# Nanobody variants against ribosomal protein L7

The target is 50S ribosomal protein L7 from Vagococcus.

Target sequence: MTNKDKFLNLLGLATKAGKLISGDETTLKGVRSGKPKLVIVATDASEATIKKFRDKCDYYETPILVTCTKAELSYAIGKSRAIIGVCDNGFSRKMSELMKEE

Starting nanobody, numbered sequentially along the chain: QLQLQESGPGLVKPSETLSLTCTVSGGSNSDIFFYWGWIRQPPGKGLEWIGHIYYSGSTKYNPSLENRVTISVDTSKNQFSLKLSSVTAADTAVYYCARSVLGTGIWRHRGQGTLVTVSS

In silico complex, binder last:
């Protein structure tokens, strides 16, 4: 299994565990309040959206992964979303370690 | 409050190895959500990213420098280091150690910088 496959499997598990927030405004609001421990932005999001989340994540010291297409992320969580916030330390740690090694 | 402090010789002879250490305080270099990096600014020029290291020892280097660069981390001392081999006058610069939040590509938190001059 690739690290991407493991990442998407973990994302599905985090969904089932109720440990995610998702969507542009919801996740951005969450970042400002420190709720997500990791932000995921789809690779096919607009450059403006990617920059917005990178800048906010830098300011609020929240790790961010620009990875997977919107289609792949949406399939894993069962709703159409390009932006996801992971609100659990365990999931966030594992996902970050999987994808930063690539 | 995070503080980063560069240390090492300010004068290095051509062909020798530039060696710098960064001491981290007010934070831990074993935190999984950060990269620890080296950046330099030659006189009158912009900032150049040299490379970075993750707490696990995994590194990434600027391709233009990668054959001469080694970055290491010592989590027990809360330190990380830079070695740049075979230096020339072109390596004269202010060297900064820095921290980046994973995935942002932004090196906001930096030390004061240390000038390293390559001169015979």
């Amino acid at each position: 299994m690739t690290n991407k496959d493991k990442f998407l499997n973990l994302l599905g598990l985090a969904t089932k565990a109720g440990k995610l927030i998702s969507g542009d405004e919801t996740t951005l609001k969450g970042v400002r309040s420190g709720k997500p421990k990791l932000v995921i932005v789809a690779t096919d999001a607009s450059e403006a959206t990617i920059k917005k989340f990178r800048d906010k994540c830098d300011y609020y010291e929240t790790p961010i992964l620009v990875t997977c297409t919107k289609a792949e992320l949406s399939y894993a969580i069962g709703k159409s979303r390009a932006i996801i916030g992971v609100c659990d330390n365990g999931f966030s740690r594992k996902m970050s370690e999987l994808m930063k090694e690539e | 409050q995070l503080q980063l402090q560069e240390s090492g010789p300010g004068l290095v002879k051509p062909s020798e190895t530039l060696s710098l250490t960064c001491t981290v305080s007010g934070g831990s270099n074993s935190d999984i959500f950060f990269y620890w990096g080296w950046i330099r600014q030659p006189p009158g020029k912009g900032l150049e990213w040299i490379g970075h290291i993750y707490y696990s020892g995994s590194t990434k280097y600027n391709p233009s420098l990668e054959n001469r660069v080694t970055i290491s981390v010592d989590t027990s001392k809360n330190q990380f280091s830079l070695k740049l081999s075979s230096v020339t006058a072109a390596d004269t610069a202010v060297y900064y150690c820095a921290r980046s939040v994973l995935g942002t590509g932004i090196w906001r938190h930096r030390g004061q910088g240390t000038l390293v001059t390559v001169s015979s």

All structures and binding effects here come from computation, not experiment.

## CDR3 and the CDR2 edge

Round 1. What does V101K do in the binder's CDR3?

Prediction: Predicted binding is greatly reduced. Valine rests against target E61 and T62, whereas lysine finds no lasting partner and the binder docks differently. Compact packing seems to matter more here than a charge opposite to the glutamate's.

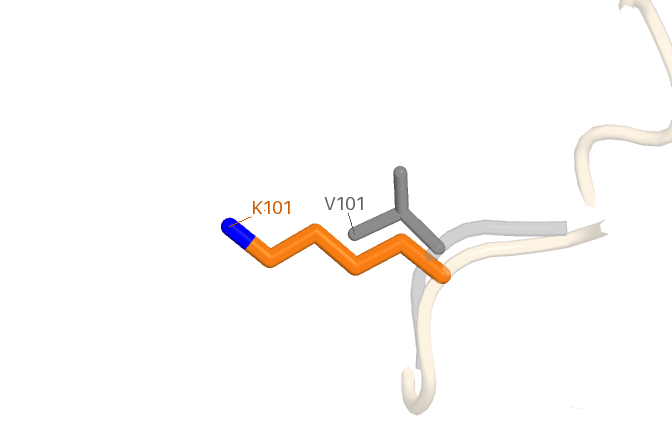
V101K, with the parent laid onto the new pose; close-ups show old side chains in gray, new ones in orange and any nearby target residues in blue. Throughout, dashed lines are the polar contacts of just the one model drawn; only those that persist from model to model count as bonds in the text.

Round 2. How does Y54Q fare in CDR2?

Prediction: It ranks lower. The tyrosine lies against target K100, which glutamine only grazes. Binder F33 also loses target S92 while CDR3 gains contacts, so no single cause stands out.

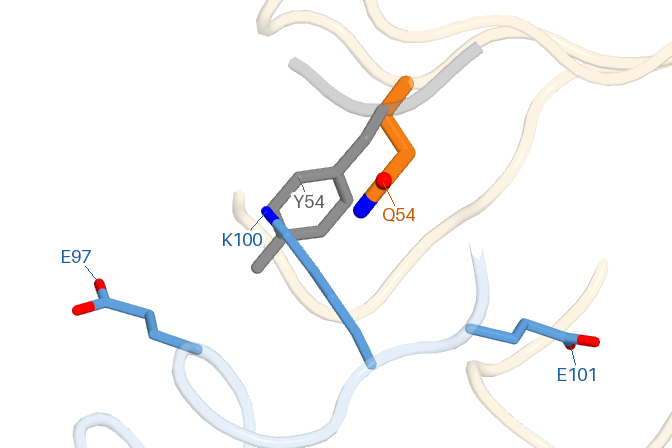
Y54Q beside target E97, K100 and E101.

Round 3. What follows from T104Q in CDR3?

Prediction: The mutation is predicted to be very damaging. Threonine fits against C57 and D58 on a target helix; with glutamine, the binder cannot be placed reliably. The longer side chain may lack room.

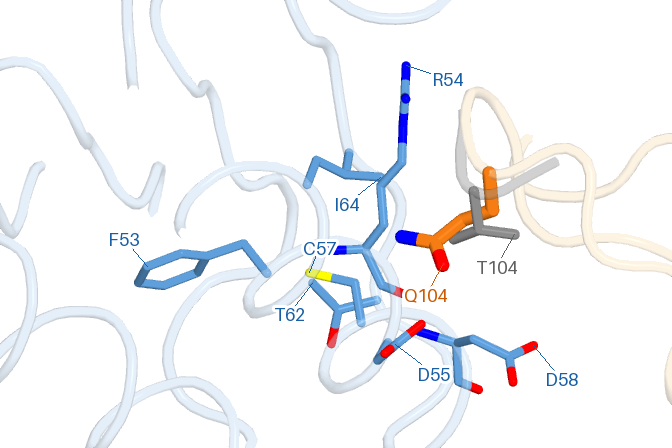
T104Q laid onto the parent's pose, near target R54, C57, D58 and T62.

## Aromatic residues of CDR1 and CDR2

Round 4. What does adding a hydroxyl through F34Y do in CDR1?

Prediction: Predicted binding is essentially unchanged. Phenylalanine brushes target E61, and tyrosine hydrogen-bonds to it. That bond may only repay the cost of displacing water.

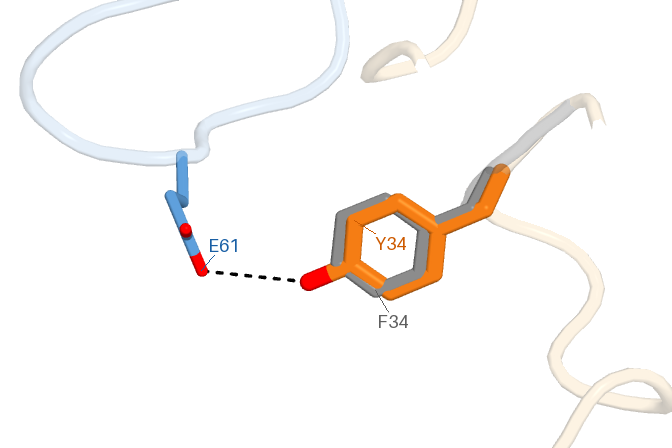
F34Y beside target E61.

Round 5. How does Y54N compare with the parent, still the starting design?

Prediction: It ranks about level and is not kept. Asparagine, like glutamine, nearly loses target K100, so that packing appears dispensable. Binder R108 gains packing against target D58 and Y59, but the contacts do not clearly explain why the two amides differ.

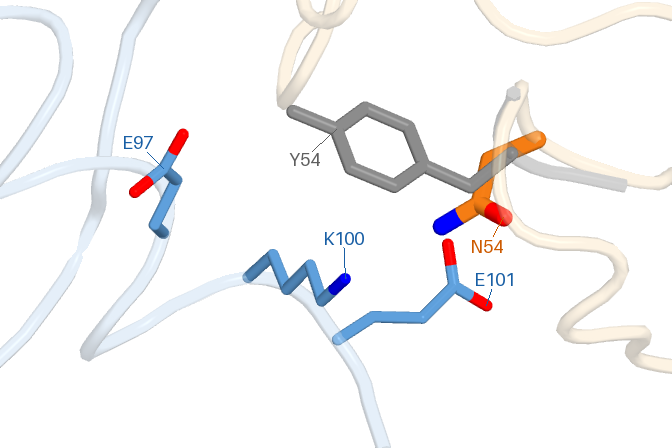
Y54N beside target E97, K100 and E101.

Round 6. What happens with F33N in CDR1?

Prediction: The variant is predicted to bind better and becomes the parent. Phenylalanine touches target P63, S92, R93 and S96; asparagine keeps only P63. Meanwhile, binder F34 settles against target E61, and binder V101 against target D58. Removing the ring may let the neighboring loops seat better.

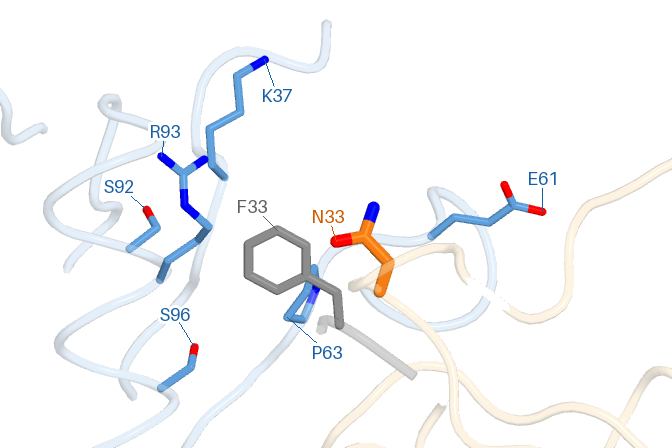
F33N among target P63, S92, R93 and S96.

## Along CDR3

Round 7. What is the effect of I106H?

Prediction: It is predicted to be harmful. Isoleucine leans on target D58, while histidine packs against and hydrogen-bonds to both target D55 and D58. These added contacts leave the decline unexplained.

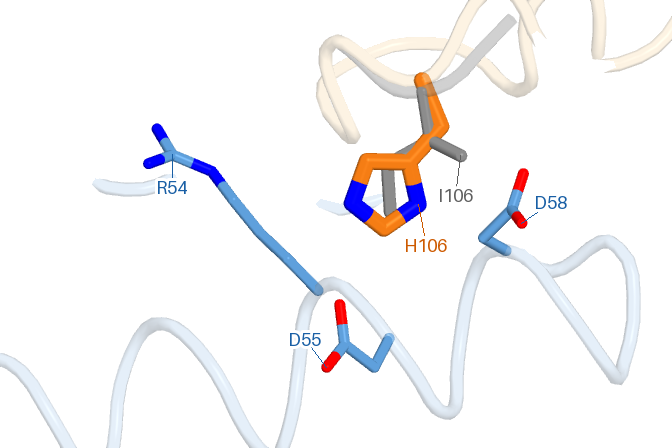
I106H near target R54, D55 and D58.

Round 8. How does the binder respond to R99N?

Prediction: It is predicted to bind far worse. Arginine forms a salt bridge with target E61, but asparagine holds no stable contact. The position probably needs arginine's reach, its charge or both.

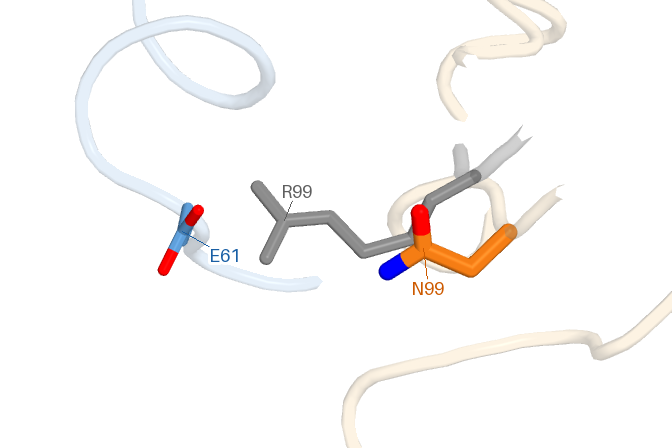
R99N with target E61.

Round 9. Where does L102Y rank?

Prediction: It ranks lower than the parent. The main-chain hydrogen bond to target strand residue I64 survives. Tyrosine trades leucine's packing on target P63 for L65 and K100, and bonds to the backbone of target E101. An aliphatic side chain may fit here better than a bulky ring.

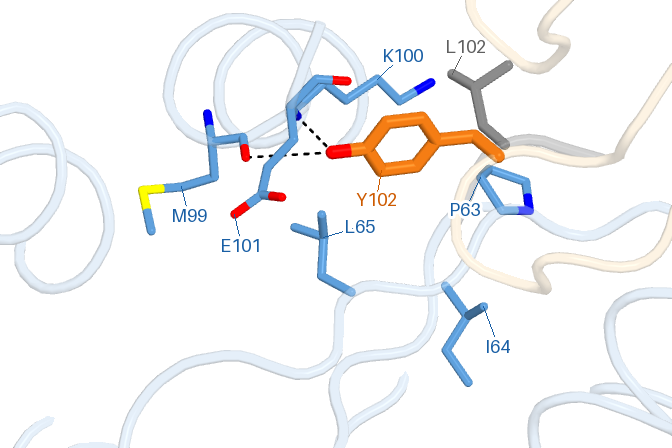
L102Y among target P63, I64, L65, K100 and E101.

Round 10. What does the smaller ring of W107F do?

Prediction: Predicted binding is reduced. Neither ring consistently touches the target, and binder R108 even gains a bond to the backbone of target D58. Tryptophan might support the loop's shape, though the contacts cannot establish this.

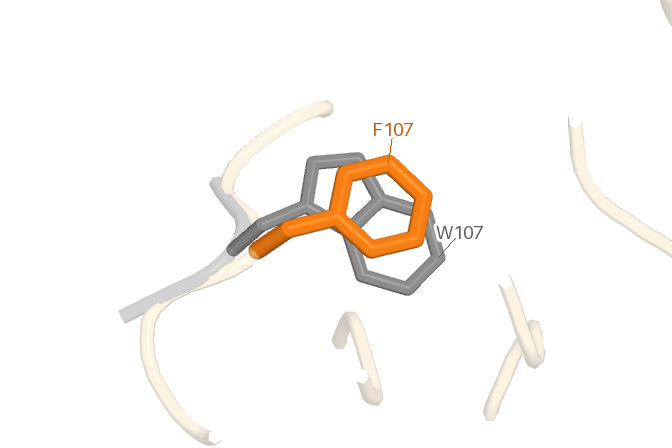
W107F, with no target residue close enough to draw.

## Facing the target helix around R93

Round 11. What comes of I32W in CDR1?

Prediction: The mutation is predicted to be advantageous and is carried forward. Isoleucine reaches only target R93. Tryptophan spreads over target P63, N89, S92, R93 and S96 and hydrogen-bonds to N89, suggesting that a broad ring with a polar NH suits this surface. Binder Y54 also gains packing on target E97, and binder Y55 bonds to target R93 and E97.

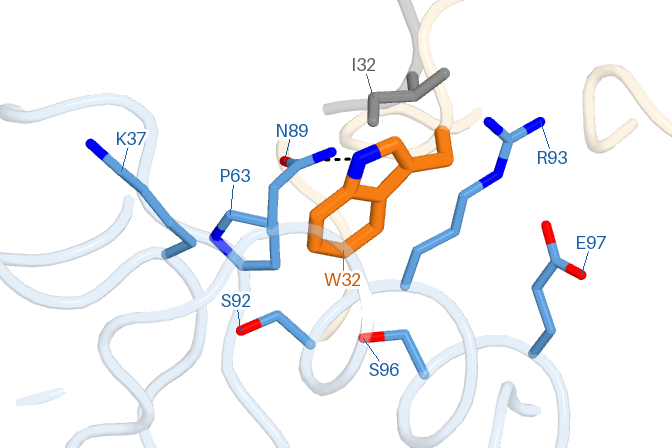
I32W among target P63, N89, S92, R93 and S96.

Round 12. How does Y55W fare in CDR2?

Prediction: It is predicted to be harmless, and the parent stays. Tyrosine's hydrogen bonds to target R93 and E97 give way to a glancing contact with R93, so they seem to contribute little.

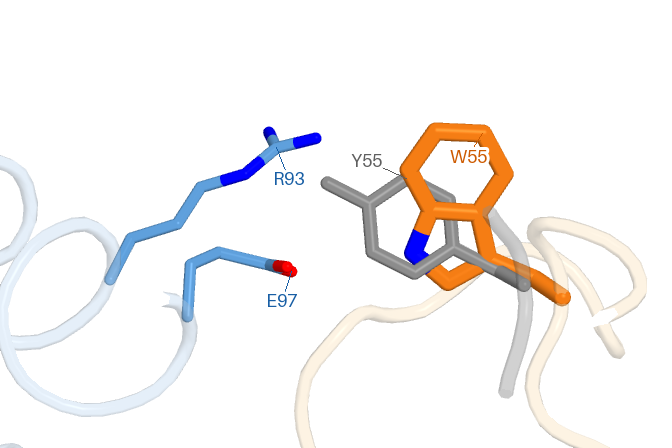
Y55W beside target R93 and E97.

Round 13. What does W32V do in CDR1?

Prediction: This variant is predicted to bind worse. Valine leaves tryptophan's patch uncovered and scarcely reaches target R93. Binder Y54 and Y55 lose contacts with target E97, and binder L102 with target S96. The large ring may help position all three loops.

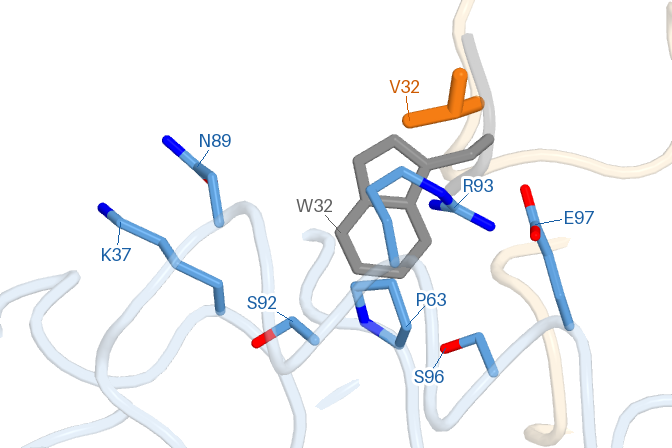
W32V among target P63, N89, R93, S96 and E97.

## Across the binding loops

Round 14. What happens when S58D in CDR2 joins L102I and I106Y in CDR3?

Prediction: Predicted binding is improved, and all three enter the parent. Where serine hardly meets target K100, the binder's new aspartate forms a salt bridge. Binder I102 keeps the backbone bond to target I64 but packs against K100 instead of P63 and S96. Binder Y106 retains packing on target D58 and adds packing and a hydrogen bond with target D55. Charge pairing and wider coverage could both help, but no mutation can be credited alone.

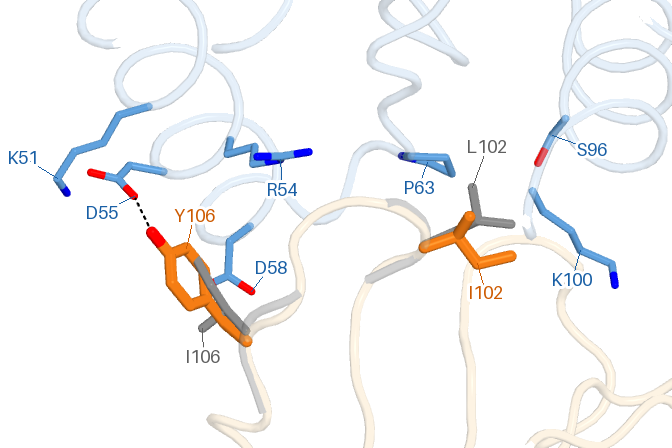
L102I and I106Y with target D55, D58, P63, S96 and K100.

Round 15. What about W32V and Y35E in CDR1, together with V101P in CDR3?

Prediction: The combination ranks far lower. The pose shifts and all three positions disengage: binder 32 from the patch around target R93, binder 35 from target K100 and E101, and binder 101 from target E61, T62 and P63. W32V is already unfavorable alone. Glutamate might repel target E101 and proline might distort CDR3, but their shares are unknown.

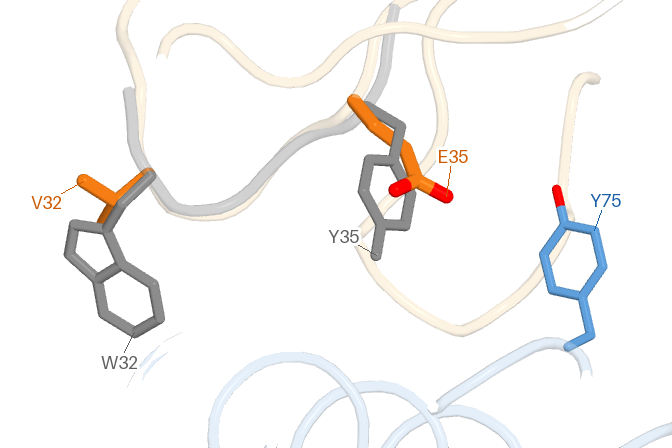
W32V and Y35E, with the parent laid onto the new pose and target Y75 drawn.

## Facing the target helix from R54 to D58

Round 16. What is the effect of Y106H in CDR3?

Prediction: It is predicted to be tolerated, though the parent keeps tyrosine. Both rings lie against target D55 and D58, and the hydrogen bond moves from D55 to D58. Histidine's poorer showing in round 7 is relative to isoleucine, in a different parent.

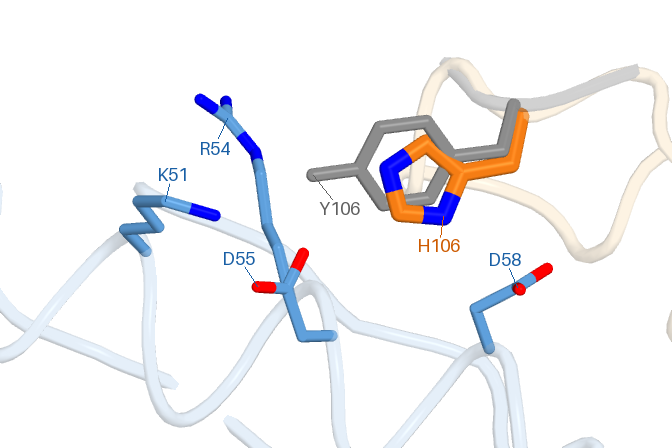
Y106H near target K51, R54, D55 and D58.

Round 17. How does G103E fare in the same loop?

Prediction: Predicted binding is sharply reduced. Glycine's backbone hydrogen-bonds to target R54, whereas glutamate makes no persistent contact. Binder W32 also loses target K37 and N89, and new contacts elsewhere do not compensate. The loop probably depends on glycine's small size or backbone freedom.

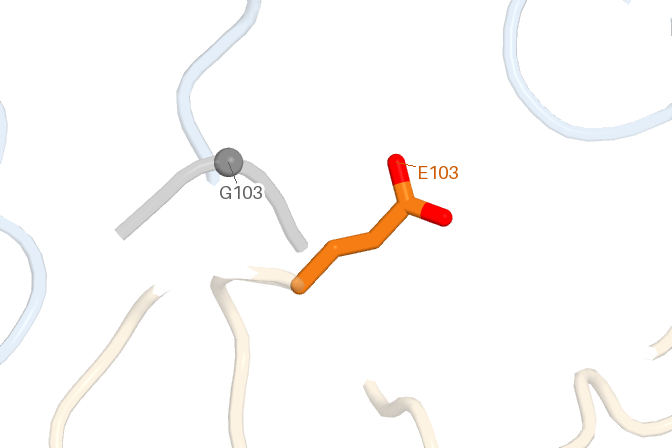
G103E, with the parent laid onto the new pose and no target residue close enough to draw.

Round 18. Where does Y106S rank?

Prediction: It ranks about even with the parent, which is retained. Serine gives up tyrosine's packing and its bond to target D55, but hydrogen-bonds to target D58. A ring appears unnecessary here.

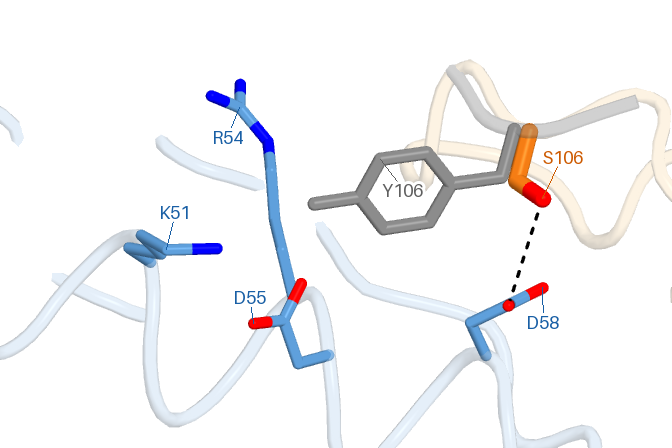
Y106S near target K51, R54, D55 and D58.

## The whole interface

The best design is that of round 14, carrying I32W, F33N, S58D, L102I and I106Y. It ranks far higher than the start.

Its sequence: QLQLQESGPGLVKPSETLSLTCTVSGGSNSDWNFYWGWIRQPPGKGLEWIGHIYYSGDTKYNPSLENRVTISVDTSKNQFSLKLSSVTAADTAVYYCARSVIGTGYWRHRGQGTLVTVSS

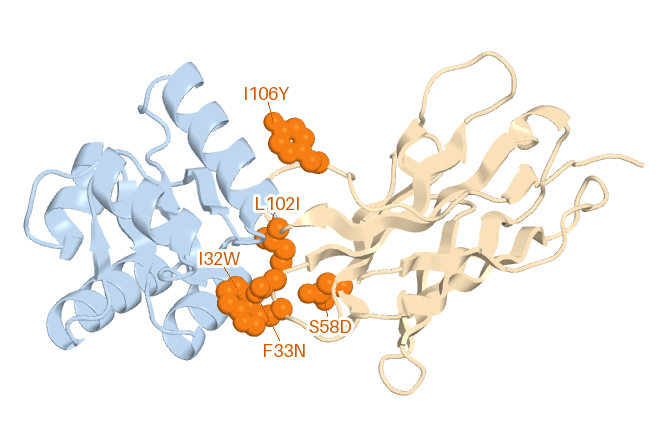
The final complex, with the target in pale blue, the binder in pale orange and side chains that differ from the start as orange spheres.

The predictions favor a closely fitted CDR3 along target residues 54 to 64. They call for a long, positive side chain at binder 99 to meet target E61, compact valine and threonine at binder 101 and 104, and glycine at binder 103. At binder 102 they lean toward an aliphatic residue whose backbone pairs with target I64.

In CDR1, they favor tryptophan at 32 across the target helix around R93, next to a smaller residue, asparagine, at 33. An aspartate at binder 58 complements target K100, although its benefit is not isolated. Binder positions 34, 54, 55 and 106 accept some substitutions, and extra hydrogen bonds are no guarantee of better predicted binding.

The predictions disfavor long polar or charged side chains at binder 101, 103 and 104, loss of the R99 salt bridge, tyrosine at binder 102, and shrinking either W32 or W107, even though the latter has no lasting contact with the target.